# Antibody Fv variants against a Brevibacillus CxxH/CxxC protein

Target, the CxxH/CxxC protein from Brevibacillus: MKNEDAKERTLRIQGKDVELQAGFPVVVSCMEDVEVAIDEYVDQYETAPDTFRRADVEDETVPHVCGECGGTGEIVLLKEKGM

Starting Fv, numbered sequentially along each chain: VH: QVQLVQSGAEVKKPGASVKVSCKASGYIFTTGSMHWVRQAPGQGLEWMGRIMGSYGIAKYAPRLQDRVTMTRDTSTSTVYMELSSLRSEDTAVYYCARFKENNELYWGQGTTVTVSS VL: DVVMTQSPLSLPVTLGQPASISCKSSQSLLDEVGVSMLNWFQQRPGQSPRRLIYEASNRDSGVPDRFSGSGSGTDFTLKISRVEAEDVGVYYCMQTFDKRLTFGQGTRLEIK

Backbone model:
């Protein structure tokens, strides 16, 4: 199942451009909630997400907060195009 | 469109319990957590806790943890907040709220609970 | 236990004039990459709260650019460059750093 609001975009991660697969959103999680966030991603989108540290993502349009609790966003879940 | 629709107003006596519902639509219920926040008349906002839509794990504000229970029903996309041993100071508007995937915050319309003898 | 303190609690303002609201946290809200977990909300009379600012300085979608947030760590400010009649309401800062939502006491903005 794809998220129709998840558009094609490119993020700068660890100094490299990472092209995102349309239909798969970017989700931000804290460490406490990350396992749940991954399971939710798999259940919803039928794929395991790629994961990066939020600190390595150089795009300020990616939230800095966890989608569960509103606390510090530590892990970014996404789907790289071609992967 | 994301919508959070709460149950109607309640009038309760001291010592009773109240259960407020929050029905979600317009997003995938099992993503993220639902928060509960209350506001006594003329007062500020007080966070009560949160519950995960997916696994139903709840975290409560320490002041309320002995009296509050949050549950959810994934089949109806509904979250419940139950507050027991009601006192007059529990008179408030109770809101559900959640963070959306784009870090946008959505609120229910509020449920007025009045505790009086 | 994070305590959020707002000042002033009551803010009468003349239409078209600027307004400024202060919020102080009892402890730093900075994460390890220098982002402050601080939000500003507006609550108009009889309505649910509405987020204006997230991460101390970012305007939420649809929020007029006359609203701006500044500050970092423990000291934060919400500014309205030109107050309009529709700005009447109560303004709250709120932190999420400790994974709880802690609100300030609120600042009631009124047109004098």

All structures and binding outcomes described here were predicted computationally, and none was measured.

## 1. Heavy p.Tyr55Phe

Heavy Tyr55 in CDR-H2 lay against target Val36 and Asp39 and hydrogen-bonded to Asp39. With phenylalanine, predicted binding was reduced, so the starting Fv remained the parent, the best design so far and the basis for the next. No reliable pose was obtained for the variant. Because the substitution removed only a hydroxyl, a hydrogen-bond donor probably mattered beside this acidic target helix.

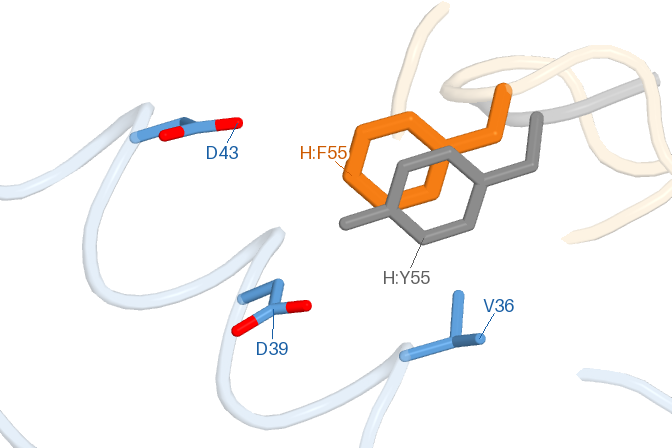
Heavy p.Tyr55Phe, with the old side chain in gray, the new one in orange and target Val36, Asp39 and Asp43 in blue. Throughout, dashed lines are the polar contacts of just the one model drawn; the description keeps to bonds found in a majority of the models.

## 2. Light p.Thr96Asn

In CDR-L3, light Thr96 rested on target Gly70 and hydrogen-bonded to its backbone. The calculation favored asparagine, and this design became the parent.

Asn96 kept the bond to Gly70 and added a main-chain pairing with target Thr72. Elsewhere, heavy Ser33 paired its backbone with that of target Glu68 while losing some other contact with that residue. Heavy His35 moved its hydrogen bond from the backbone of target Glu68 to that of Cys69, and heavy Arg50 gained a salt bridge to target Asp33. An amide without threonine's beta branch may have let the target loop settle better against both chains.

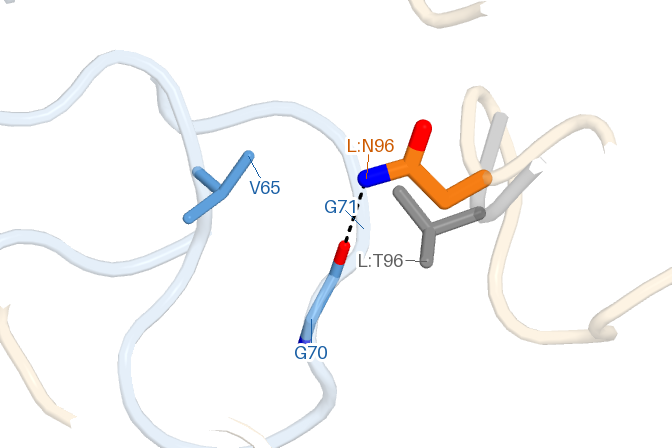
Light p.Thr96Asn beside target Val65, Gly70 and Gly71.

## 3. Heavy p.Phe99Tyr

The ring of heavy Phe99 in CDR-H3 covered target Gly70. Tyrosine was predicted to be neutral and was not carried forward. Its ring covered the same glycine, although light Asn96 lost its main-chain bond to target Thr72. The added hydroxyl found no partner, suggesting that the ring did the useful work.

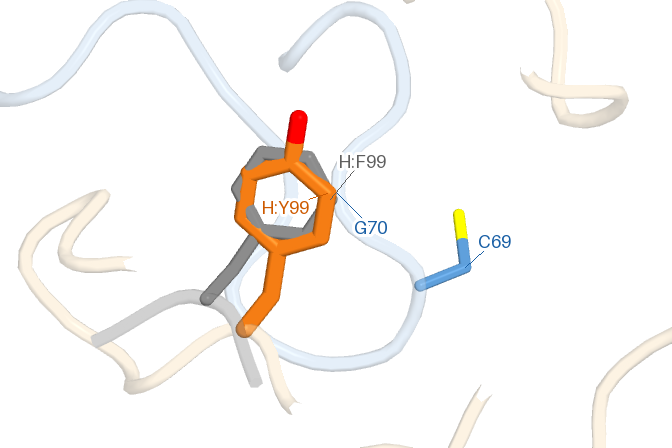
Heavy p.Phe99Tyr with target Cys69 and Gly70.

## 4. Light p.Val33Ser

Light Val33 in CDR-L1 made a nonpolar contact with target Ala55. Serine left predicted binding essentially unchanged, and the parent was retained.

Ser33 only grazed target Arg54, Ala55 and His64. Hydrogen bonds appeared from light Asp31 to target His64 and from heavy Tyr55 to target Asp39, while the salt bridge from heavy Arg50 to target Asp33 and some CDR-H2 packing disappeared. These gains and losses may have offset each other.

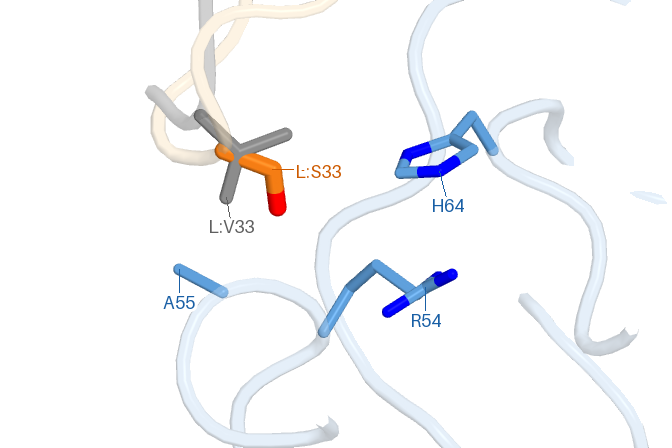
Light p.Val33Ser near target Arg54, Ala55 and His64.

## 5. Heavy p.Lys100Ser

Heavy Lys100 in CDR-H3 had no persistent contact with the target. Predicted binding was improved by serine, which joined light Asn96 in the new parent. Ser100 made no lasting contact either, so the contacts did not explain the result. An indirect effect on the shape of CDR-H3 was one possibility.

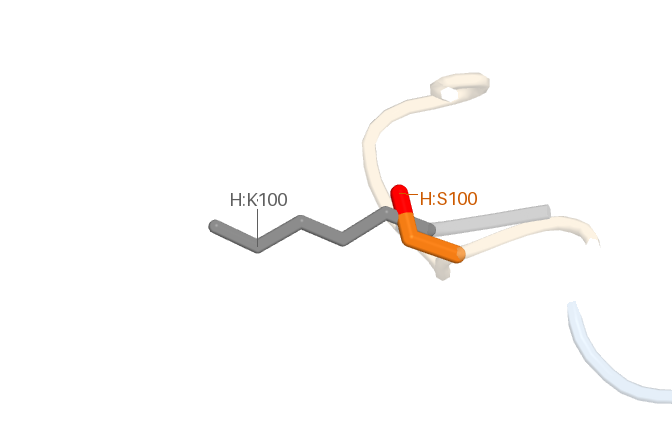
Heavy p.Lys100Ser, with no target residue near enough to be drawn.

## 6. Light p.Lys99Arg

In the parent, light Lys99 of CDR-L3 lay along target Cys30 and Glu32. The calculation was indifferent to arginine, and lysine stayed. Arg99 touched the same residues, reached target Cys69 and formed salt bridges with target Glu32 and Glu74. The cost of ordering and desolvating a long charged side chain may have cancelled the value of these ion pairs.

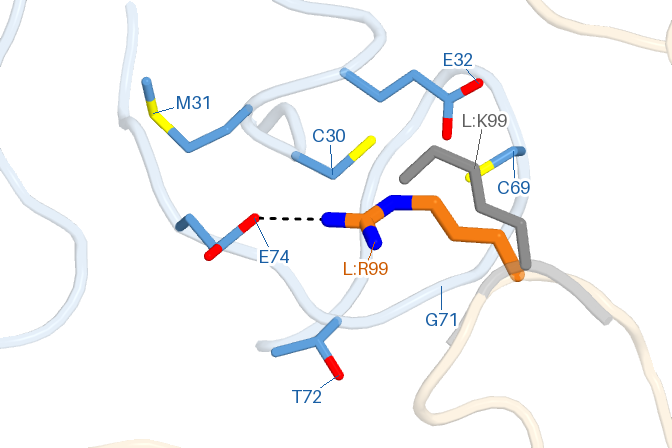
Light p.Lys99Arg among target residues including Cys30, Glu32, Cys69 and Glu74.

## 7. Light p.Lys99Ser

The same lysine, against target Cys30 and Glu32, was next shortened to serine. This substitution was predicted to be beneficial and was carried forward.

Ser99 hydrogen-bonded to target Glu32 and sat against Cys69. Heavy Ser33 gained a bond from its backbone to target Glu68, and heavy Tyr55 gained a bond to the backbone of target Asp39 along with packing against Glu40. Since arginine had brought no benefit, a compact hydrogen-bonding group seemed to suit this site better than a long cation, despite the nearby acids.

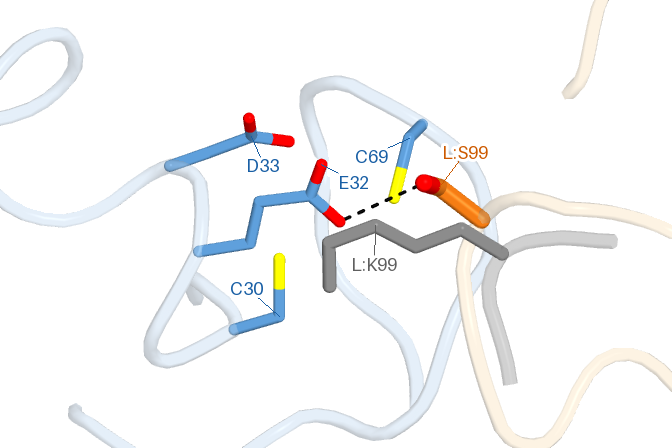
Light p.Lys99Ser with target Cys30, Glu32, Asp33 and Cys69.

## 8. Heavy p.Ser33Tyr

Heavy Ser33 in CDR-H1 fitted closely against target Glu68, with hydrogen bonds involving the backbone and side chain of each residue. Tyrosine was strongly disfavored by the calculation, leaving design 7 as the parent.

Tyr33 kept the main-chain pairing, contacted target Asp33, Glu68 and Cys69, and hydrogen-bonded to Asp33. However, serine's other bonds to Glu68 were gone, as were the salt bridge from heavy Arg50 to target Asp33 and some CDR-H2 contacts with the helix. The ring was probably too bulky for this close polar network.

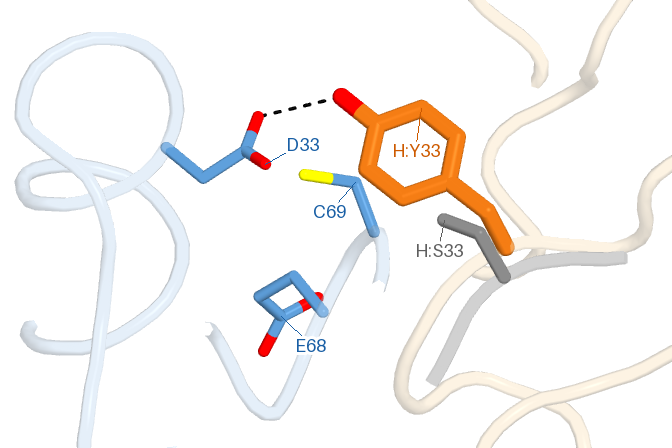
Heavy p.Ser33Tyr beside target Asp33, Glu68 and Cys69.

## 9. Heavy p.Met52Val

Heavy Met52 in CDR-H2 leaned on target Val36. Predicted binding was about the same with valine, and the parent was kept. Val52 contacted target Glu68 instead, and the backbone of heavy Gly32 bonded to that glutamate, while heavy Tyr55 lost its packing against target Glu40. The position appeared to tolerate trading a helix contact for a loop contact.

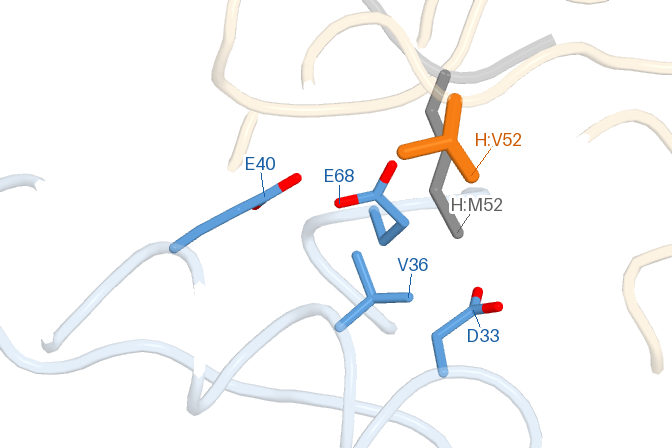
Heavy p.Met52Val with target Asp33, Val36, Glu40 and Glu68.

## 10. Heavy p.Ser33Asn

Heavy Ser33, the close partner of target Glu68, was replaced with a somewhat larger polar residue. Asparagine was predicted to be deleterious and was not adopted.

Asn33 touched target Glu68 and Cys69, but of serine's hydrogen bonds only the main-chain pairing survived. Losses elsewhere included the bond from light Ser99 to target Glu32. Polarity alone seemed insufficient, perhaps because the amide could not reproduce the position of the hydroxyl.

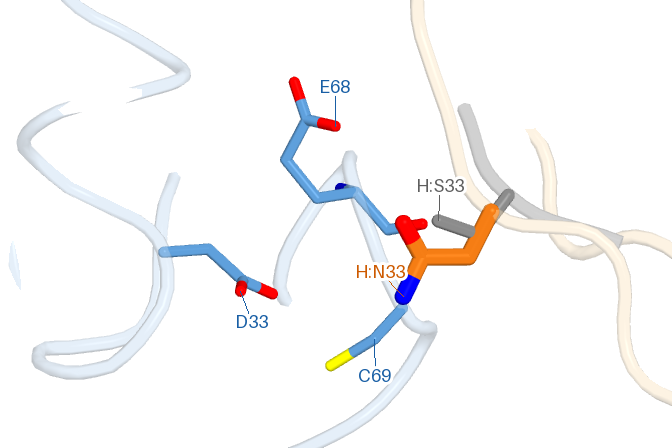
Heavy p.Ser33Asn near target Asp33, Glu68 and Cys69.

## 11. Light p.Met37Thr

Light Met37 in CDR-L1 spanned target His64 and Thr72. Threonine reduced predicted binding, so methionine was retained. Thr37 no longer reached His64 and only brushed Thr72. The short, branched side chain probably left unfilled the space that flexible methionine had occupied against the target loop.

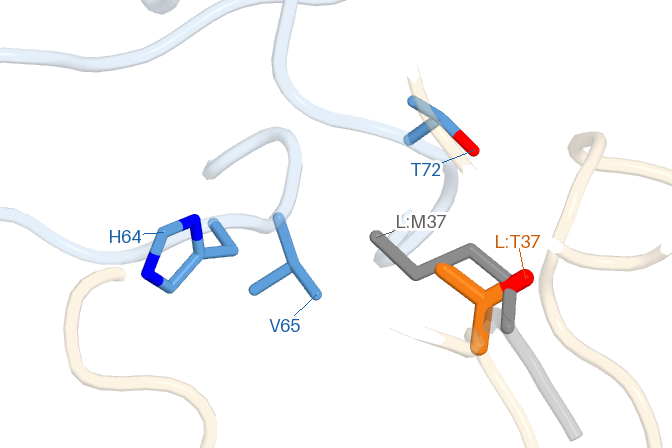
Light p.Met37Thr with target His64, Val65 and Thr72.

## 12. Heavy p.Ser33Ala

This substitution removed the hydroxyl with which heavy Ser33 engaged target Glu68. The calculation disfavored it, and the parent stood.

Ala33 held only the main-chain pairing with Glu68. Heavy Met52 picked up a contact with target Asp33, and heavy Tyr55 lost its bond to the backbone of target Asp39. Alanine added no bulk, which pointed to the hydroxyl itself. Together with tyrosine and asparagine, it suggested a need for both small size and a well-placed hydrogen-bonding group.

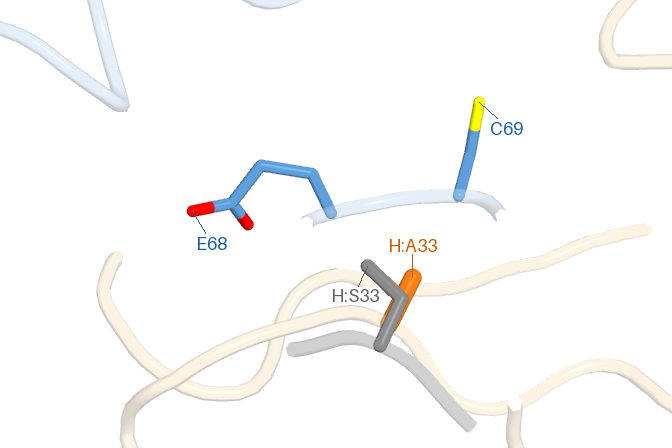
Heavy p.Ser33Ala beside target Glu68 and Cys69.

## 13. Light p.Asn96Glu

Light Asn96 bonded to the backbone of target Gly70 and paired its main chain with target Thr72. Predicted binding was sharply reduced with glutamate, and asparagine was kept. The variant could not be placed on the target with confidence, so its contacts were unknown. A longer, negatively charged side chain that cannot donate a hydrogen bond would plausibly fit poorly beside backbone carbonyls.

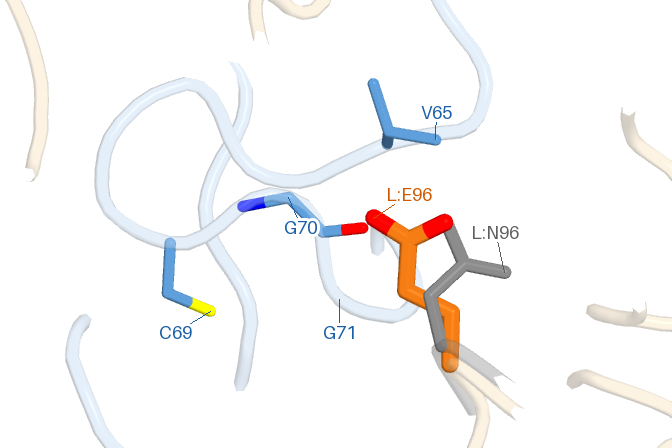
Light p.Asn96Glu superimposed on the parent's pose, with target Val65, Cys69, Gly70 and Gly71.

## 14. Heavy p.Thr30Val

Heavy Thr30 in CDR-H1 made only glancing contact with target Glu40. Exchanging its hydroxyl for a methyl group was predicted to be neutral, and the parent did not change. Val30 met Glu40 just as lightly, consistent with a peripheral position where the hydroxyl contributed little.

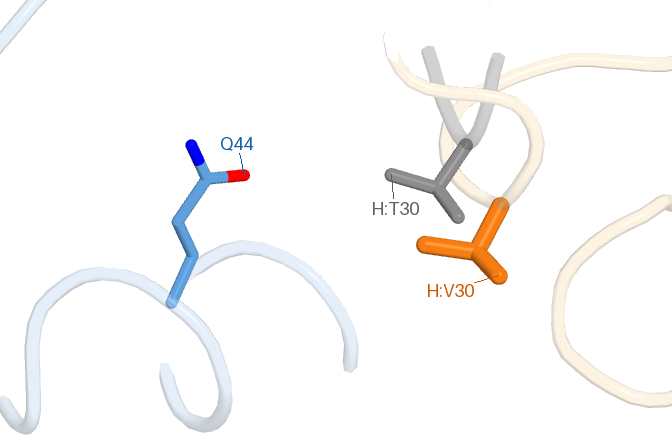
Heavy p.Thr30Val near target Gln44.

## 15. Light p.Asn96Asp

The amide of light Asn96, bonded to the backbone of target Gly70, was changed to a carboxylate of nearly the same shape. Aspartate was predicted to be strongly deleterious and was dropped.

Asp96 retained the main-chain pairing with target Thr72 but lost the bond to Gly70. Heavy Ser33 and Tyr55 also gave up the contacts gained in design 7. With size almost constant, the likely cause was the missing donor, the added negative charge, or both, in agreement with the glutamate result.

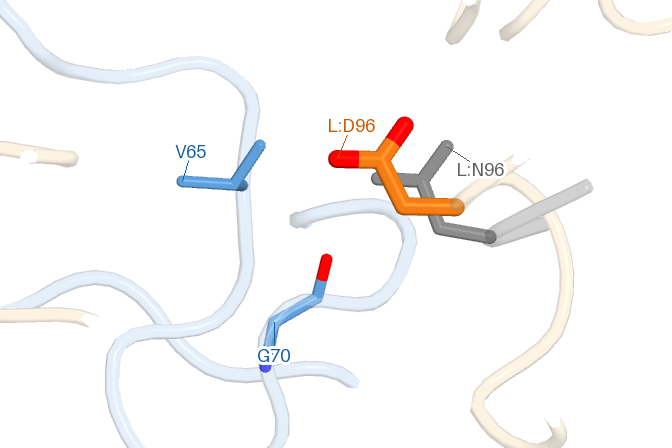
Light p.Asn96Asp with target Val65 and Gly70.

## 16. Light p.Phe97His

Light Phe97 in CDR-L3 hydrogen-bonded to target Thr72 through its backbone. With histidine, predicted binding was effectively unchanged, and phenylalanine stayed in the parent. His97 made the same bonds. The identity of the ring probably mattered little because the main chain supplied the interaction.

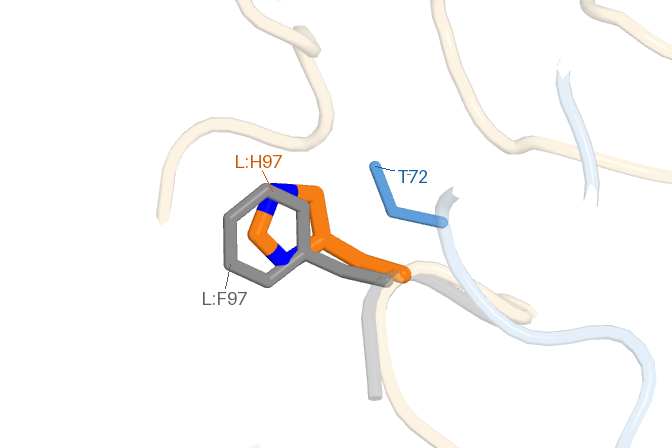
Light p.Phe97His beside target Thr72.

## 17. Light p.Asn96Tyr

Light Asn96, which linked CDR-L3 to target Gly70 and Thr72, was replaced with an aromatic residue. The calculation heavily disfavored tyrosine, and the parent was retained.

Tyr96 rested against target Val65 and bonded to neither Gly70 nor Thr72. Heavy Ser33 also lost a backbone bond to target Glu68. Although tyrosine is uncharged and can donate a hydrogen bond, its hydroxyl probably lay too far out to replace the amide.

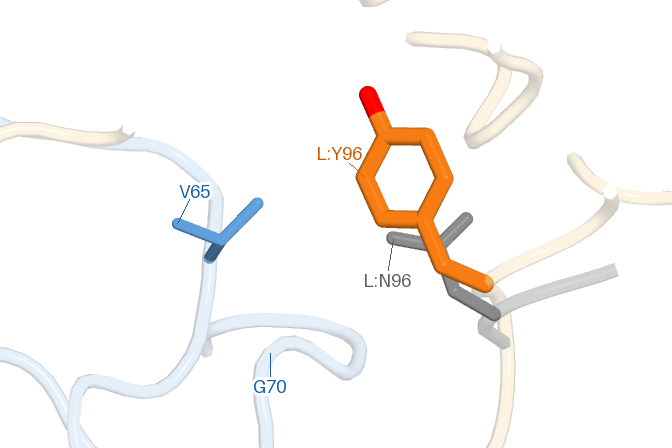
Light p.Asn96Tyr near target Val65 and Gly70.

## The best design and what the predictions favored

Design 7 ranked highest, with predicted binding greatly improved over the starting Fv and a confidently modelled interface. It carried heavy p.Lys100Ser + light p.Thr96Asn + light p.Lys99Ser.

Its sequence: VH: QVQLVQSGAEVKKPGASVKVSCKASGYIFTTGSMHWVRQAPGQGLEWMGRIMGSYGIAKYAPRLQDRVTMTRDTSTSTVYMELSSLRSEDTAVYYCARFSENNELYWGQGTTVTVSS VL: DVVMTQSPLSLPVTLGQPASISCKSSQSLLDEVGVSMLNWFQQRPGQSPRRLIYEASNRDSGVPDRFSGSGSGTDFTLKISRVEAEDVGVYYCMQNFDSRLTFGQGTRLEIK

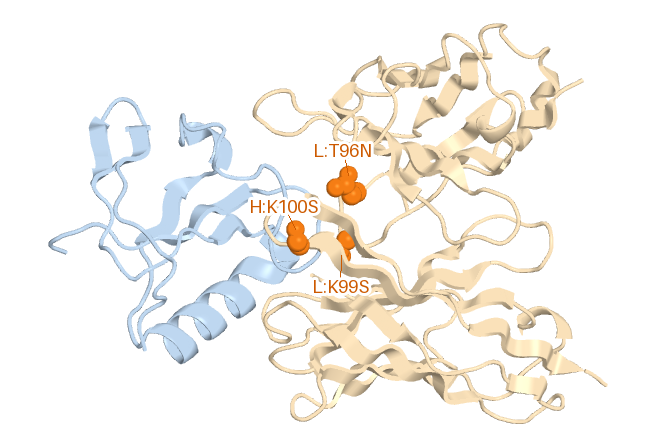
The whole final complex, with the target in pale blue, the binder in pale orange and the side chains that differ from the start as orange spheres.

The predictions favored a binder that held the target loop from His64 to Thr72 with short, uncharged hydrogen-bonding side chains. Serine was preferred at heavy 33, facing target Glu68, and asparagine at light 96, facing the backbone of target Gly70. Around them, a long nonpolar side chain at light 37 reached target His64 and Thr72, and either aromatic ring tested at heavy 99 covered Gly70.

Along the acidic target helix, the calculation preferred a hydroxyl-bearing ring at heavy 55, supported in the model by heavy Ser54 and by salt bridges from heavy Arg50 and Lys59, none of which was varied. Serine was favored over lysine at light 99, beside target Glu32, and at heavy 100, where no contact accounted for the preference. Heavy 30 and 52 and light 33 and 97 tolerated the substitutions tried.

The changes to avoid, according to the predictions, were above all an acid or a bulky ring at light 96 and a bulky ring at heavy 33. Exchanging heavy Ser33 for alanine or asparagine, removing the hydroxyl of heavy Tyr55 and shortening light Met37 to threonine also reduced predicted binding. Extra salt bridges from light 99 brought no predicted gain, so close fit and well-placed hydrogen bonds appeared to be a better guide there than charge matching.